# Nanobody variants against a PspA-associated domain-containing protein

The target is a PspA-associated domain-containing protein: MIVRILNENQYVVPSLYYDDINKLDNEIVHLIAKGDEKGFKNTYAKLIEIVRKNGVPMDVKAIKESDLIIPPADLTFEEARRIFVGEGLIPG

The starting nanobody, numbered sequentially along its chain: QVQLQESGGGLVQPGGSLRLSCAASGFTVSGSWMNWVRQAPEKGLEWVSAILGSEGRTYYKDSVKGRFTVSRDNAKNTLYLQMNSLKPEDAAQYYCAKIRRASRIEDAYRGQGTQVTVSS

In silico complex, binder last:
């Protein structure tokens, strides 16, 4: 799957990480609902790390569309409170 | 209900400028993760630019940095994309998009789009 992190390039990430990404995404929604800023920062860092560590950066000419778009790695808790609401769009 | 309506597209020569508008209803653009995406004929959706947070932090695809500027008018609940130094490769249907979470671009809330054509 192809993943773009804002303010970064796109990554080719093995599909076996799809469930891990979805779990972390849903955990972030829960942490935001509880007002747990420290938990958010830790869990969001894990989400970003899965993509960076397990992904291969893409040449901008190689693939023209993204399967998944993720907010910037330096996303603040206040910004995340407006983004991480409701059920995820990633098929589980 | 979330609604987005894009406007301001047209035909321009290379090097020309256009300003796209996106009128939003059913939510406030202030603080939201608002994006511009585009689709050229026979191509997939391509992310172009974003503005997010109450402070309005902005992000751009590398190929448009320095040429495009995303902004918003919170009083009018409207998102803008100022496009300068337009190139033939910028020709596409442009959409504003609200993205709620880590999600597919194709699953974002977006309007009908506005066409940008660049020709000599």
């Amino acid at each position: 799957m192809i993943v773009r992190i804002l303010n970064e390039n796109q990554y080719v990430v093995p599909s076996l990480y799809y469930d891990d990404i979805n779990k972390l995404d849903n955990e972030i929604v829960h942490l935001i609902a509880k007002g747990d800023e420290k938990g958010f920062k830790n869990t969001y860092a894990k989400l970003i790390e899965i993509v960076r560590k397990n992904g291969v950066p893409m040449d901008v000419k190689a693939i023209k569309e993204s399967d998944l778009i993720i907010p910037p790695a330096d996303l603040t808790f206040e910004e995340a409170r407006r983004i991480f609401v409701g059920e995820g769009l990633i098929p589980g | 209900q979330v609604q987005l309506q894009e406007s301001g597209g047209g035909l321009v020569q290379p090097g020309g400028s256009l300003r796209l508008s996106c009128a939003a209803s059913g939510f406030t653009v202030s603080g939201s993760w608002m994006n511009w995406v585009r689709q050229a004929p026979e191509k997939g959706l391509e992310w172009v630019s974003a503005i997010l947070g109450s402070e309005g932090r902005t992000y751009y695809k590398d190929s448009v940095k320095g040429r495009f500027t995303v902004s918003r008018d919170n009083a009018k609940n409207t998102l803008y994309l100022q496009m300068n130094s337009l190139k033939p490769e910028d020709a596409a249907q442009y959409y504003c998009a609200k993205i709620r979470r880590a999600s597919r671009i194709e699953d974002a809330y977006r309007g009908q789009g506005t066409q940008v054509t660049v020709s000599s």

All structures and binding effects described here are computed rather than measured.

## CDR2 and CDR3 at the target surface

What does Y59T do to binding? It leaves predicted binding about the same, so the starting design remains the parent, the design each round builds on. The binder's Tyr59, in CDR2, rests against target Asn7 and Pro72. Threonine reaches only Asn7, while binder Arg57 picks up contact with Pro72, which may compensate for the missing ring.

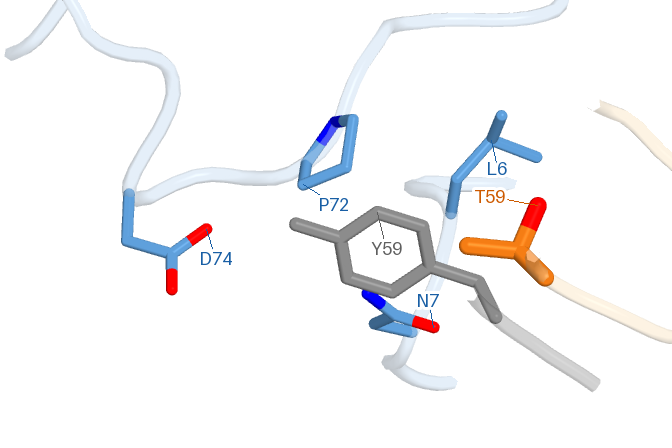
Y59T, with the old side chain in gray, the new one in orange, and target Leu6, Asn7, Pro72 and Asp74 in blue. These views use one predicted model apiece and draw its polar contacts as dashes; the discussion ignores those that don't recur across predictions.

How does A102L affect binding? Positively, the prediction says, and this variant becomes the parent. The binder's Ala102, in CDR3, only grazes the target, whereas leucine settles against target Asp25, Leu47, Ile70 and Phe84. The larger side chain probably fills a mostly hydrophobic hollow that a methyl group cannot. The backbone pairing shifts too: binder Ser103 loses its hydrogen bond with target Ile69, and binder Ile105 trades contact with Ile69 for a backbone bond to target Asp67.

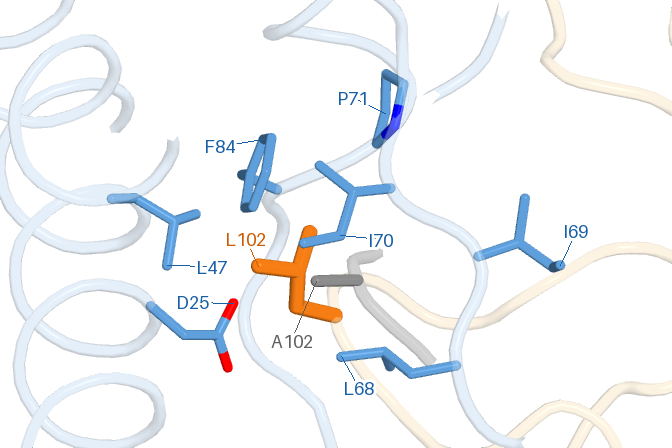
A102L among target Asp25, Leu47, Ile70 and Phe84.

## CDR1 and the hydrophobic patch

Is W33I a gain or a loss? It is a large predicted loss, and the parent stays. The binder's Trp33 lies across target Leu6, Ile69, Pro71 and Ile83, but with isoleucine the nanobody cannot be placed reliably on the target. Hydrophobicity alone seems insufficient here, perhaps because a short, branched side chain cannot cover the patch as a flat ring does.

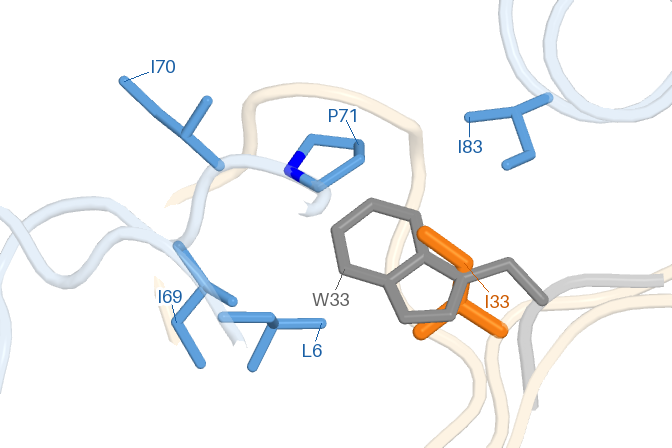
W33I beside target Leu6, Ile69, Pro71 and Ile83.

Which way does binding move with W33R and I105N together? Steeply downward in the prediction, so neither is kept. In the parent, binder Trp33 covers the hydrophobic patch and binder Ile105 pairs its backbone with target Asp67. The variant yields no trustworthy arrangement to compare. A charge facing nonpolar residues is a plausible problem, although this round cannot separate the two substitutions.

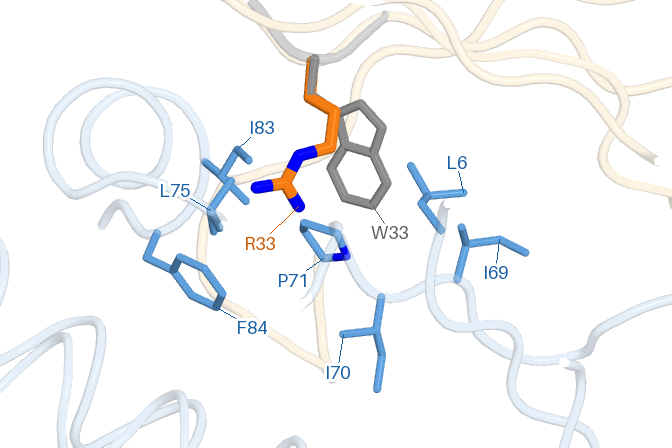
W33R, laid onto the parent's pose, with target Leu6, Ile69, Pro71 and Ile83.

## Around the target's Glu79 and Arg82

What is the consequence of R57D? Predicted binding is greatly reduced, and arginine stays. The binder's Arg57, in CDR2, forms salt bridges with target Asp74 and Glu79. Aspartate removes both and puts a negative charge near Glu79, probably turning attraction into repulsion. Binder Leu52 also loses touch with target Pro72, as does binder Ile99 with target Ile69.

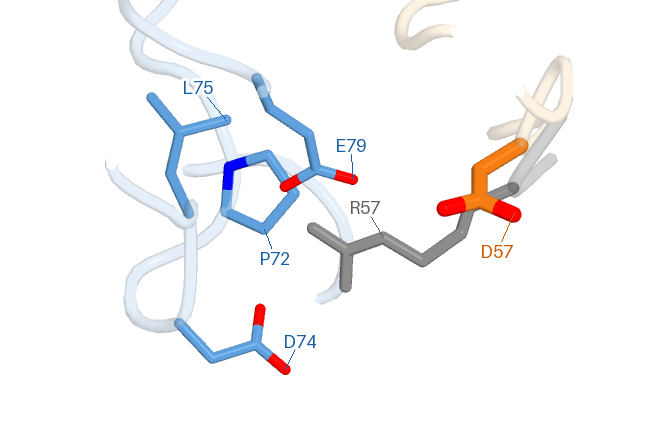
R57D near target Pro72, Asp74, Leu75 and Glu79.

What impact do S30D and L52Q have as a pair? A strongly negative one, as modelled, and both are dropped. The binder's Ser30 has a backbone hydrogen bond with target Arg82, while aspartate finds no lasting contact. Binder Leu52 lies against target Pro72, Leu75 and Glu79; glutamine keeps only Glu79, adding a hydrogen bond to it. CDR3 contacts rearrange as well. Lost nonpolar contact may contribute, but either substitution could be responsible.

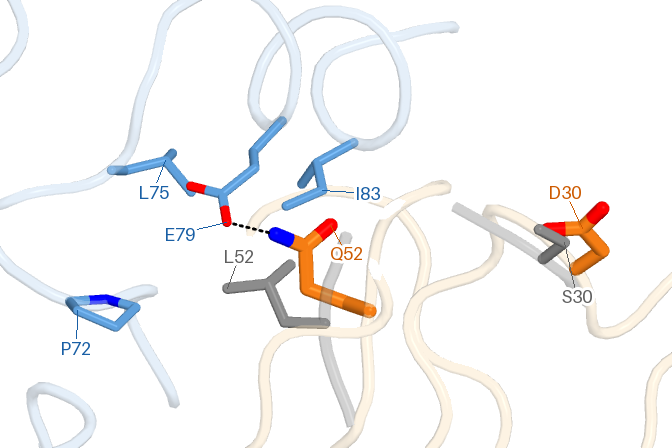
L52Q and S30D, with target Pro72, Leu75, Glu79 and Ile83.

## The binder's arginines and the target's acidic residues

Do R101Y and S103A add up to a gain or a loss? A heavy loss is predicted, leaving the parent unchanged. The binder's Arg101 forms a salt bridge with target Asp25, hydrogen-bonds to Asn26 and touches Val29 and Phe84. Tyrosine instead lies against target Asp25, Leu47, Pro71 and Phe84, while binder Leu102 loses Leu47 and Phe84. The ring may be competing for the leucine's hollow. Binder position 103 makes little contact as serine or alanine, though its share cannot be excluded.

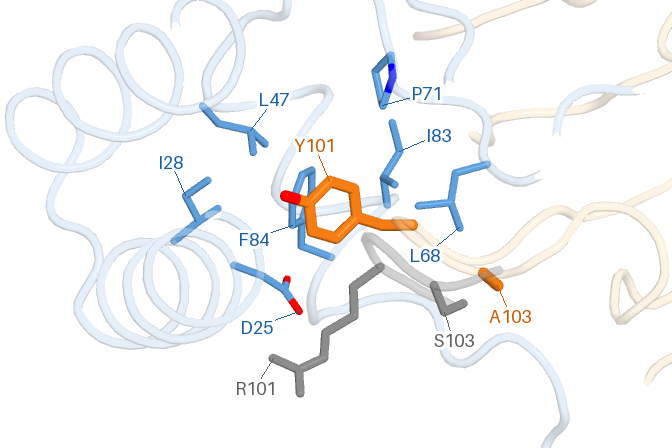
R101Y and S103A, with target Asp25, Leu47, Leu68, Pro71 and Phe84.

In which direction does R57H take binding? Downward: computed binding deteriorates, so the binder keeps Arg57. Its salt bridges to target Asp74 and Glu79 give way to a glancing contact with Glu79. Histidine is shorter and mostly neutral, so it probably forfeits the attraction without adding repulsion, which fits a milder loss than with aspartate.

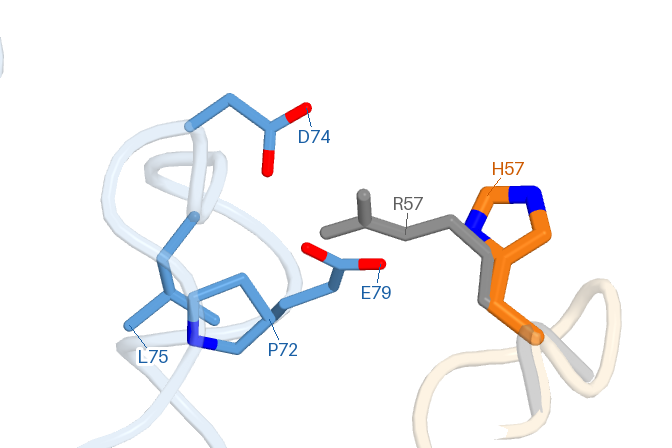
R57H alongside target Pro72, Asp74, Leu75 and Glu79.

What does R104K mean for binding? Predicted binding is essentially unaltered, and the substitution is not carried forward. The binder's Arg104 forms a salt bridge with target Asp67, whereas lysine only skims Asp67 and Leu68. This bridge appears to matter less than those made by binder Arg57.

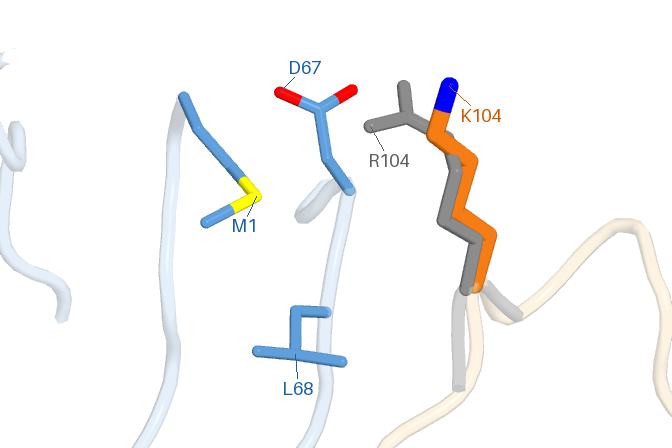
R104K next to target Met1, Asp67 and Leu68.

How does R101N affect binding? Negatively, by the computation, so the parent stands. Asparagine gives up the binder arginine's contacts with target Asp25, Asn26 and Val29, keeps Phe84, and gains a backbone hydrogen bond with Ile83. The exchange seems unfavorable for asparagine, but that alone does not show that the position needs a charge or a long side chain.

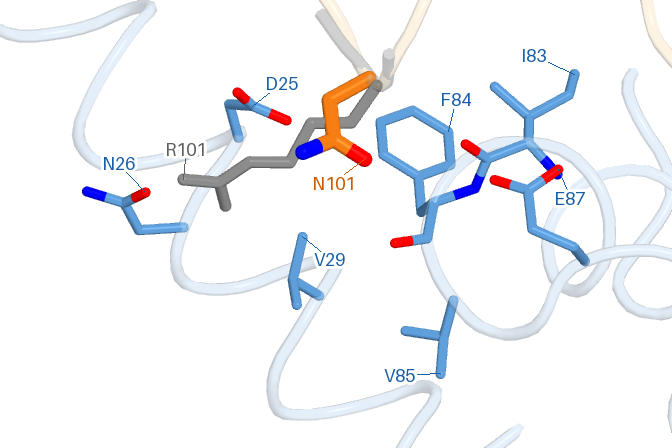
R101N with target Asp25, Asn26, Val29, Ile83 and Phe84.

## CDR3 between the target's strand and helices

Is I105Y a gain or a loss? The model suggests a loss, and isoleucine is retained. The binder's Ile105 makes a backbone hydrogen bond with target Asp67, just before a short strand. Tyrosine loses that bond and leans on target Ile69, while binder Tyr59 loses contact with target Leu6. Accommodating the ring may pull the backbone out of position.

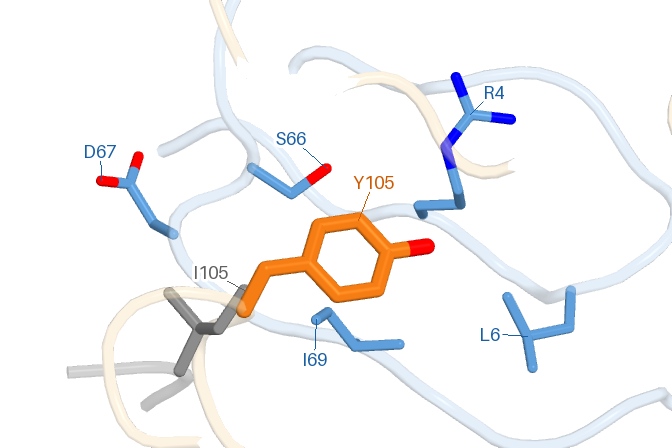
I105Y near target Leu6, Ser66, Asp67 and Ile69.

Which way do L102V and I105P move binding? Downward, as predicted for the pair, and neither is adopted. At binder position 102, valine keeps target Asp25 and Ile70 but exchanges Leu47 and Phe84 for Leu68 and Leu89. At binder position 105, proline, which has no backbone NH, loses the bond to target Asp67 and rests on Ser66 and Ile69. New hydrogen bonds from binder residues 100 to 102 apparently do not compensate, and the loss cannot be assigned to one substitution.

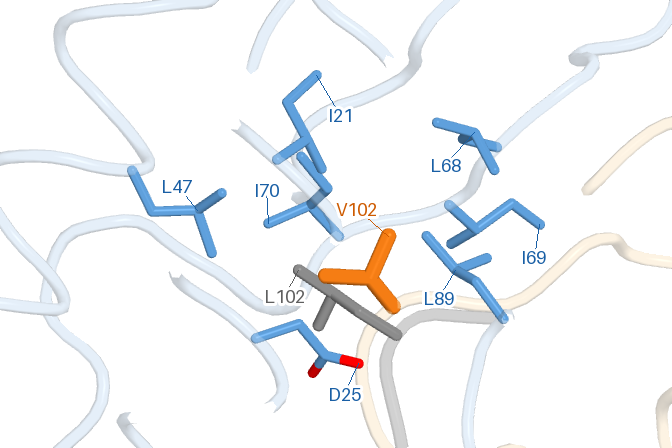
L102V among target Asp25, Leu47, Leu68, Ile70 and Leu89.

What follows from L102R? Reduced binding is predicted, so leucine stays. The binder's new arginine forms a salt bridge with target Asp25 and a hydrogen bond with Asn22, but abandons the leucine's contacts with Leu47, Ile70 and Phe84. Filling the hydrophobic hollow seems worth more than pairing with the polar residues beside it.

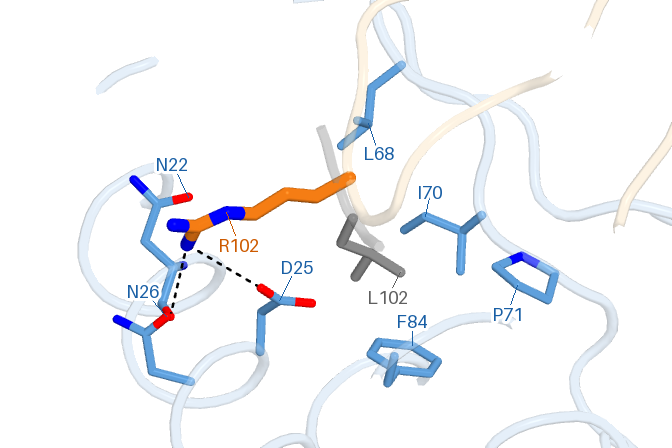
L102R with target Asn22, Asp25, Ile70 and Phe84.

What impact does R101H have? A negligible one in the model, and the parent is unchanged. Like the binder's arginine, histidine lies against target Asp25, Val29 and Phe84. A hydrogen bond to Asp25 replaces the salt bridge, and the bond to target Asn26 disappears. A full positive charge therefore looks dispensable here.

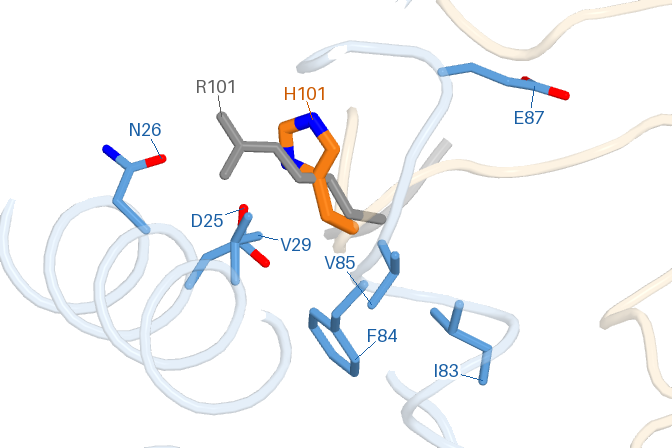
R101H beside target Asp25, Asn26, Val29 and Phe84.

## Nonpolar contacts around the target's Pro71 and Pro72

Does L52Y come out as a gain or a loss? It comes out as a large computed loss and is set aside. The binder's Leu52 fits against target Pro72, Leu75 and Glu79, while the tyrosine variant has no dependable docking position. The ring may be too bulky, although there are no new contacts to confirm this.

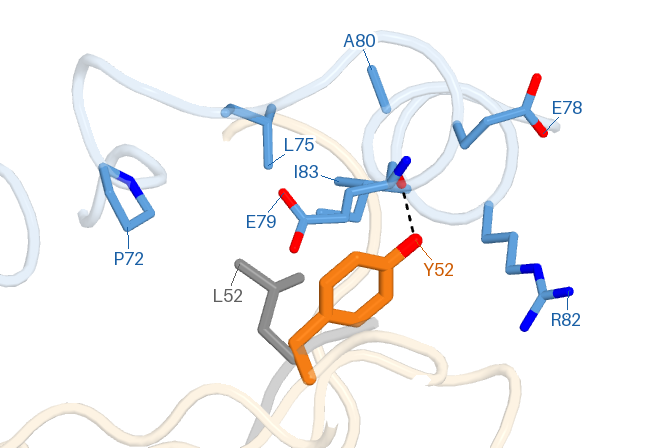
L52Y with target Pro72, Leu75, Glu79 and Ile83.

Where does binding go with W33F and S103Q? Upward: predicted binding improves, and both substitutions enter the parent. Binder Phe33 covers the same target residues as tryptophan, namely Leu6, Ile69, Pro71 and Ile83. Binder Gln103, like serine, only brushes target Leu68. Elsewhere, binder Arg100 gains a salt bridge with target Glu87, and binder Arg101 a backbone hydrogen bond with target Ile83. Neither substitution can take the credit alone, but a smaller aromatic ring appears sufficient for the patch.

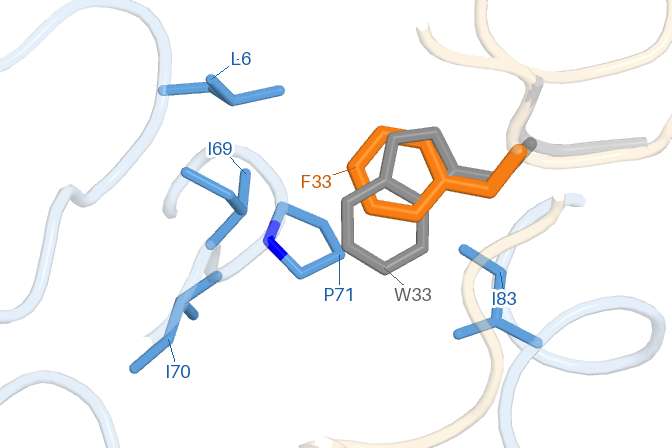
W33F against target Leu6, Ile69, Pro71 and Ile83.

## The target's Ile83 region and the binder's framework

What does R101G do to binding? It enhances predicted binding, and the variant becomes the parent. Glycine sheds the binder arginine's contacts with target Asp25, Asn26, Val29, Phe84 and Val85, keeping only the backbone bond with Ile83. In the binder's framework, Gly44 and Leu45 gain backbone hydrogen bonds to target Glu65 and Ser66, and Glu46 meets target Lys64. Meanwhile, binder Ser32 loses its bond to target Arg82, and binder Leu52 leaves target Pro72 and Leu75.

Glycine's flexibility may let the nanobody settle in a way that asparagine, histidine and tyrosine do not, though those were tried on an earlier parent.

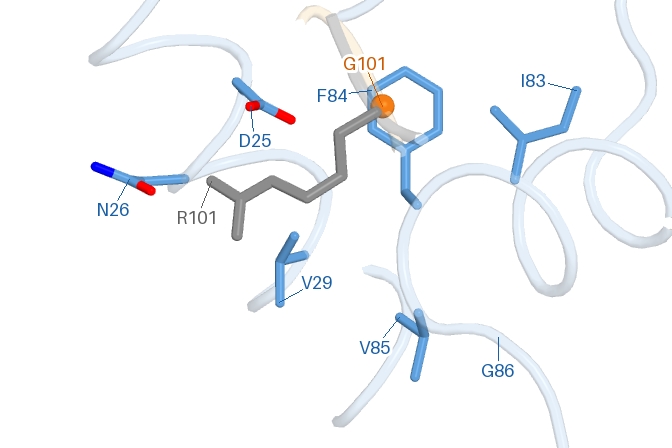
R101G near target Asp25, Asn26, Val29, Ile83 and Phe84.

How does I99K affect binding? Very negatively, according to the prediction, so isoleucine remains. The binder's Ile99 sits against target Ile69, which lysine hardly reaches. Binder Phe33 also loses Ile69, and the framework bonds to target Glu65 and Ser66 disappear. A charge beside the hydrophobic patch probably unsettles a wider stretch of the interface.

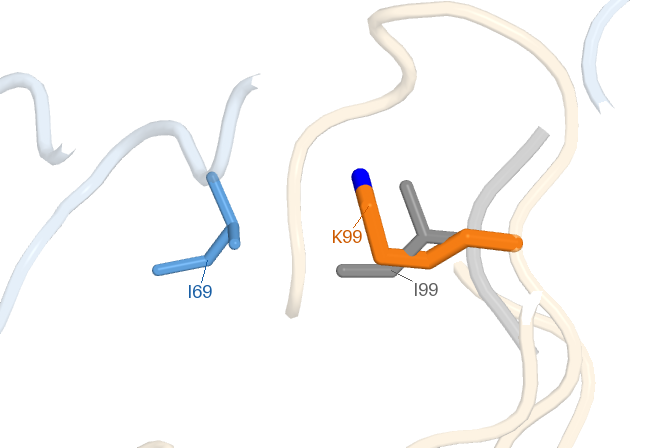
I99K beside target Ile69.

Is G31R a gain or a loss? A loss is expected, and the parent keeps glycine. The binder's Gly31, in CDR1, makes only faint contact with target Arg82. Arginine gains a salt bridge with target Glu87 but presses its positive charge against Arg82, and binder Ser30 loses its backbone bond to that residue. Those costs seem to outweigh the new bridge.

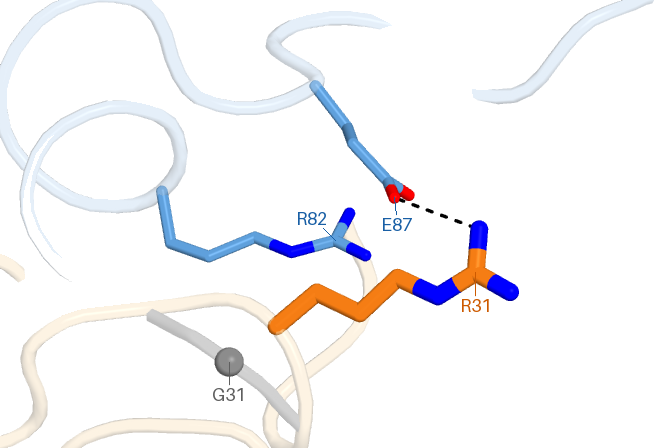
G31R with target Arg82 and Glu87.

## The whole interface

The best design of the series carries W33F, R101G, A102L and S103Q. Its predicted binding is far better than the starting nanobody's, and its interface is modelled with confidence.

Its sequence is: QVQLQESGGGLVQPGGSLRLSCAASGFTVSGSFMNWVRQAPEKGLEWVSAILGSEGRTYYKDSVKGRFTVSRDNAKNTLYLQMNSLKPEDAAQYYCAKIRGLQRIEDAYRGQGTQVTVSS

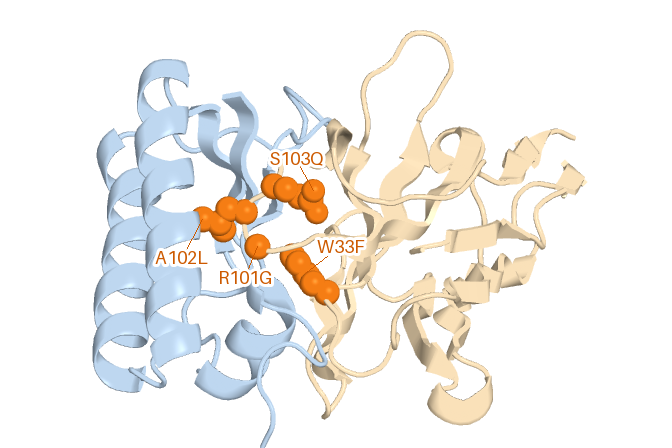
The final complex, with the target in pale blue, the binder in pale orange, and side chains that differ from the start as orange spheres.

What does this target want from a binder? The predictions favor well-fitted hydrophobic side chains. That means an aromatic ring at binder position 33 over target Leu6, Ile69, Pro71 and Ile83, supported by binder Ile99. It also means leucine at binder position 102, which ends up against target Ile21, Asp25, Leu47 and Phe84, and at binder position 52, against target Glu79 and Ile83.

Among the polar contacts, they favor arginine at binder position 57, facing target Asp74 and Glu79. Glycine at binder position 101 and isoleucine at 105 are preferred where the backbone pairs with target Ile83 and Asp67. There is more latitude at binder positions 59 and 104, which accept threonine and lysine respectively.

On the binder, the predictions argue against positive charges at positions 99 and 102, losing the ring at 33, and tyrosine at 52 or 105. They also disfavor like charges beside target Glu79 or Arg82. A new salt bridge appears to be a poor trade when it costs hydrophobic contact or a backbone hydrogen bond.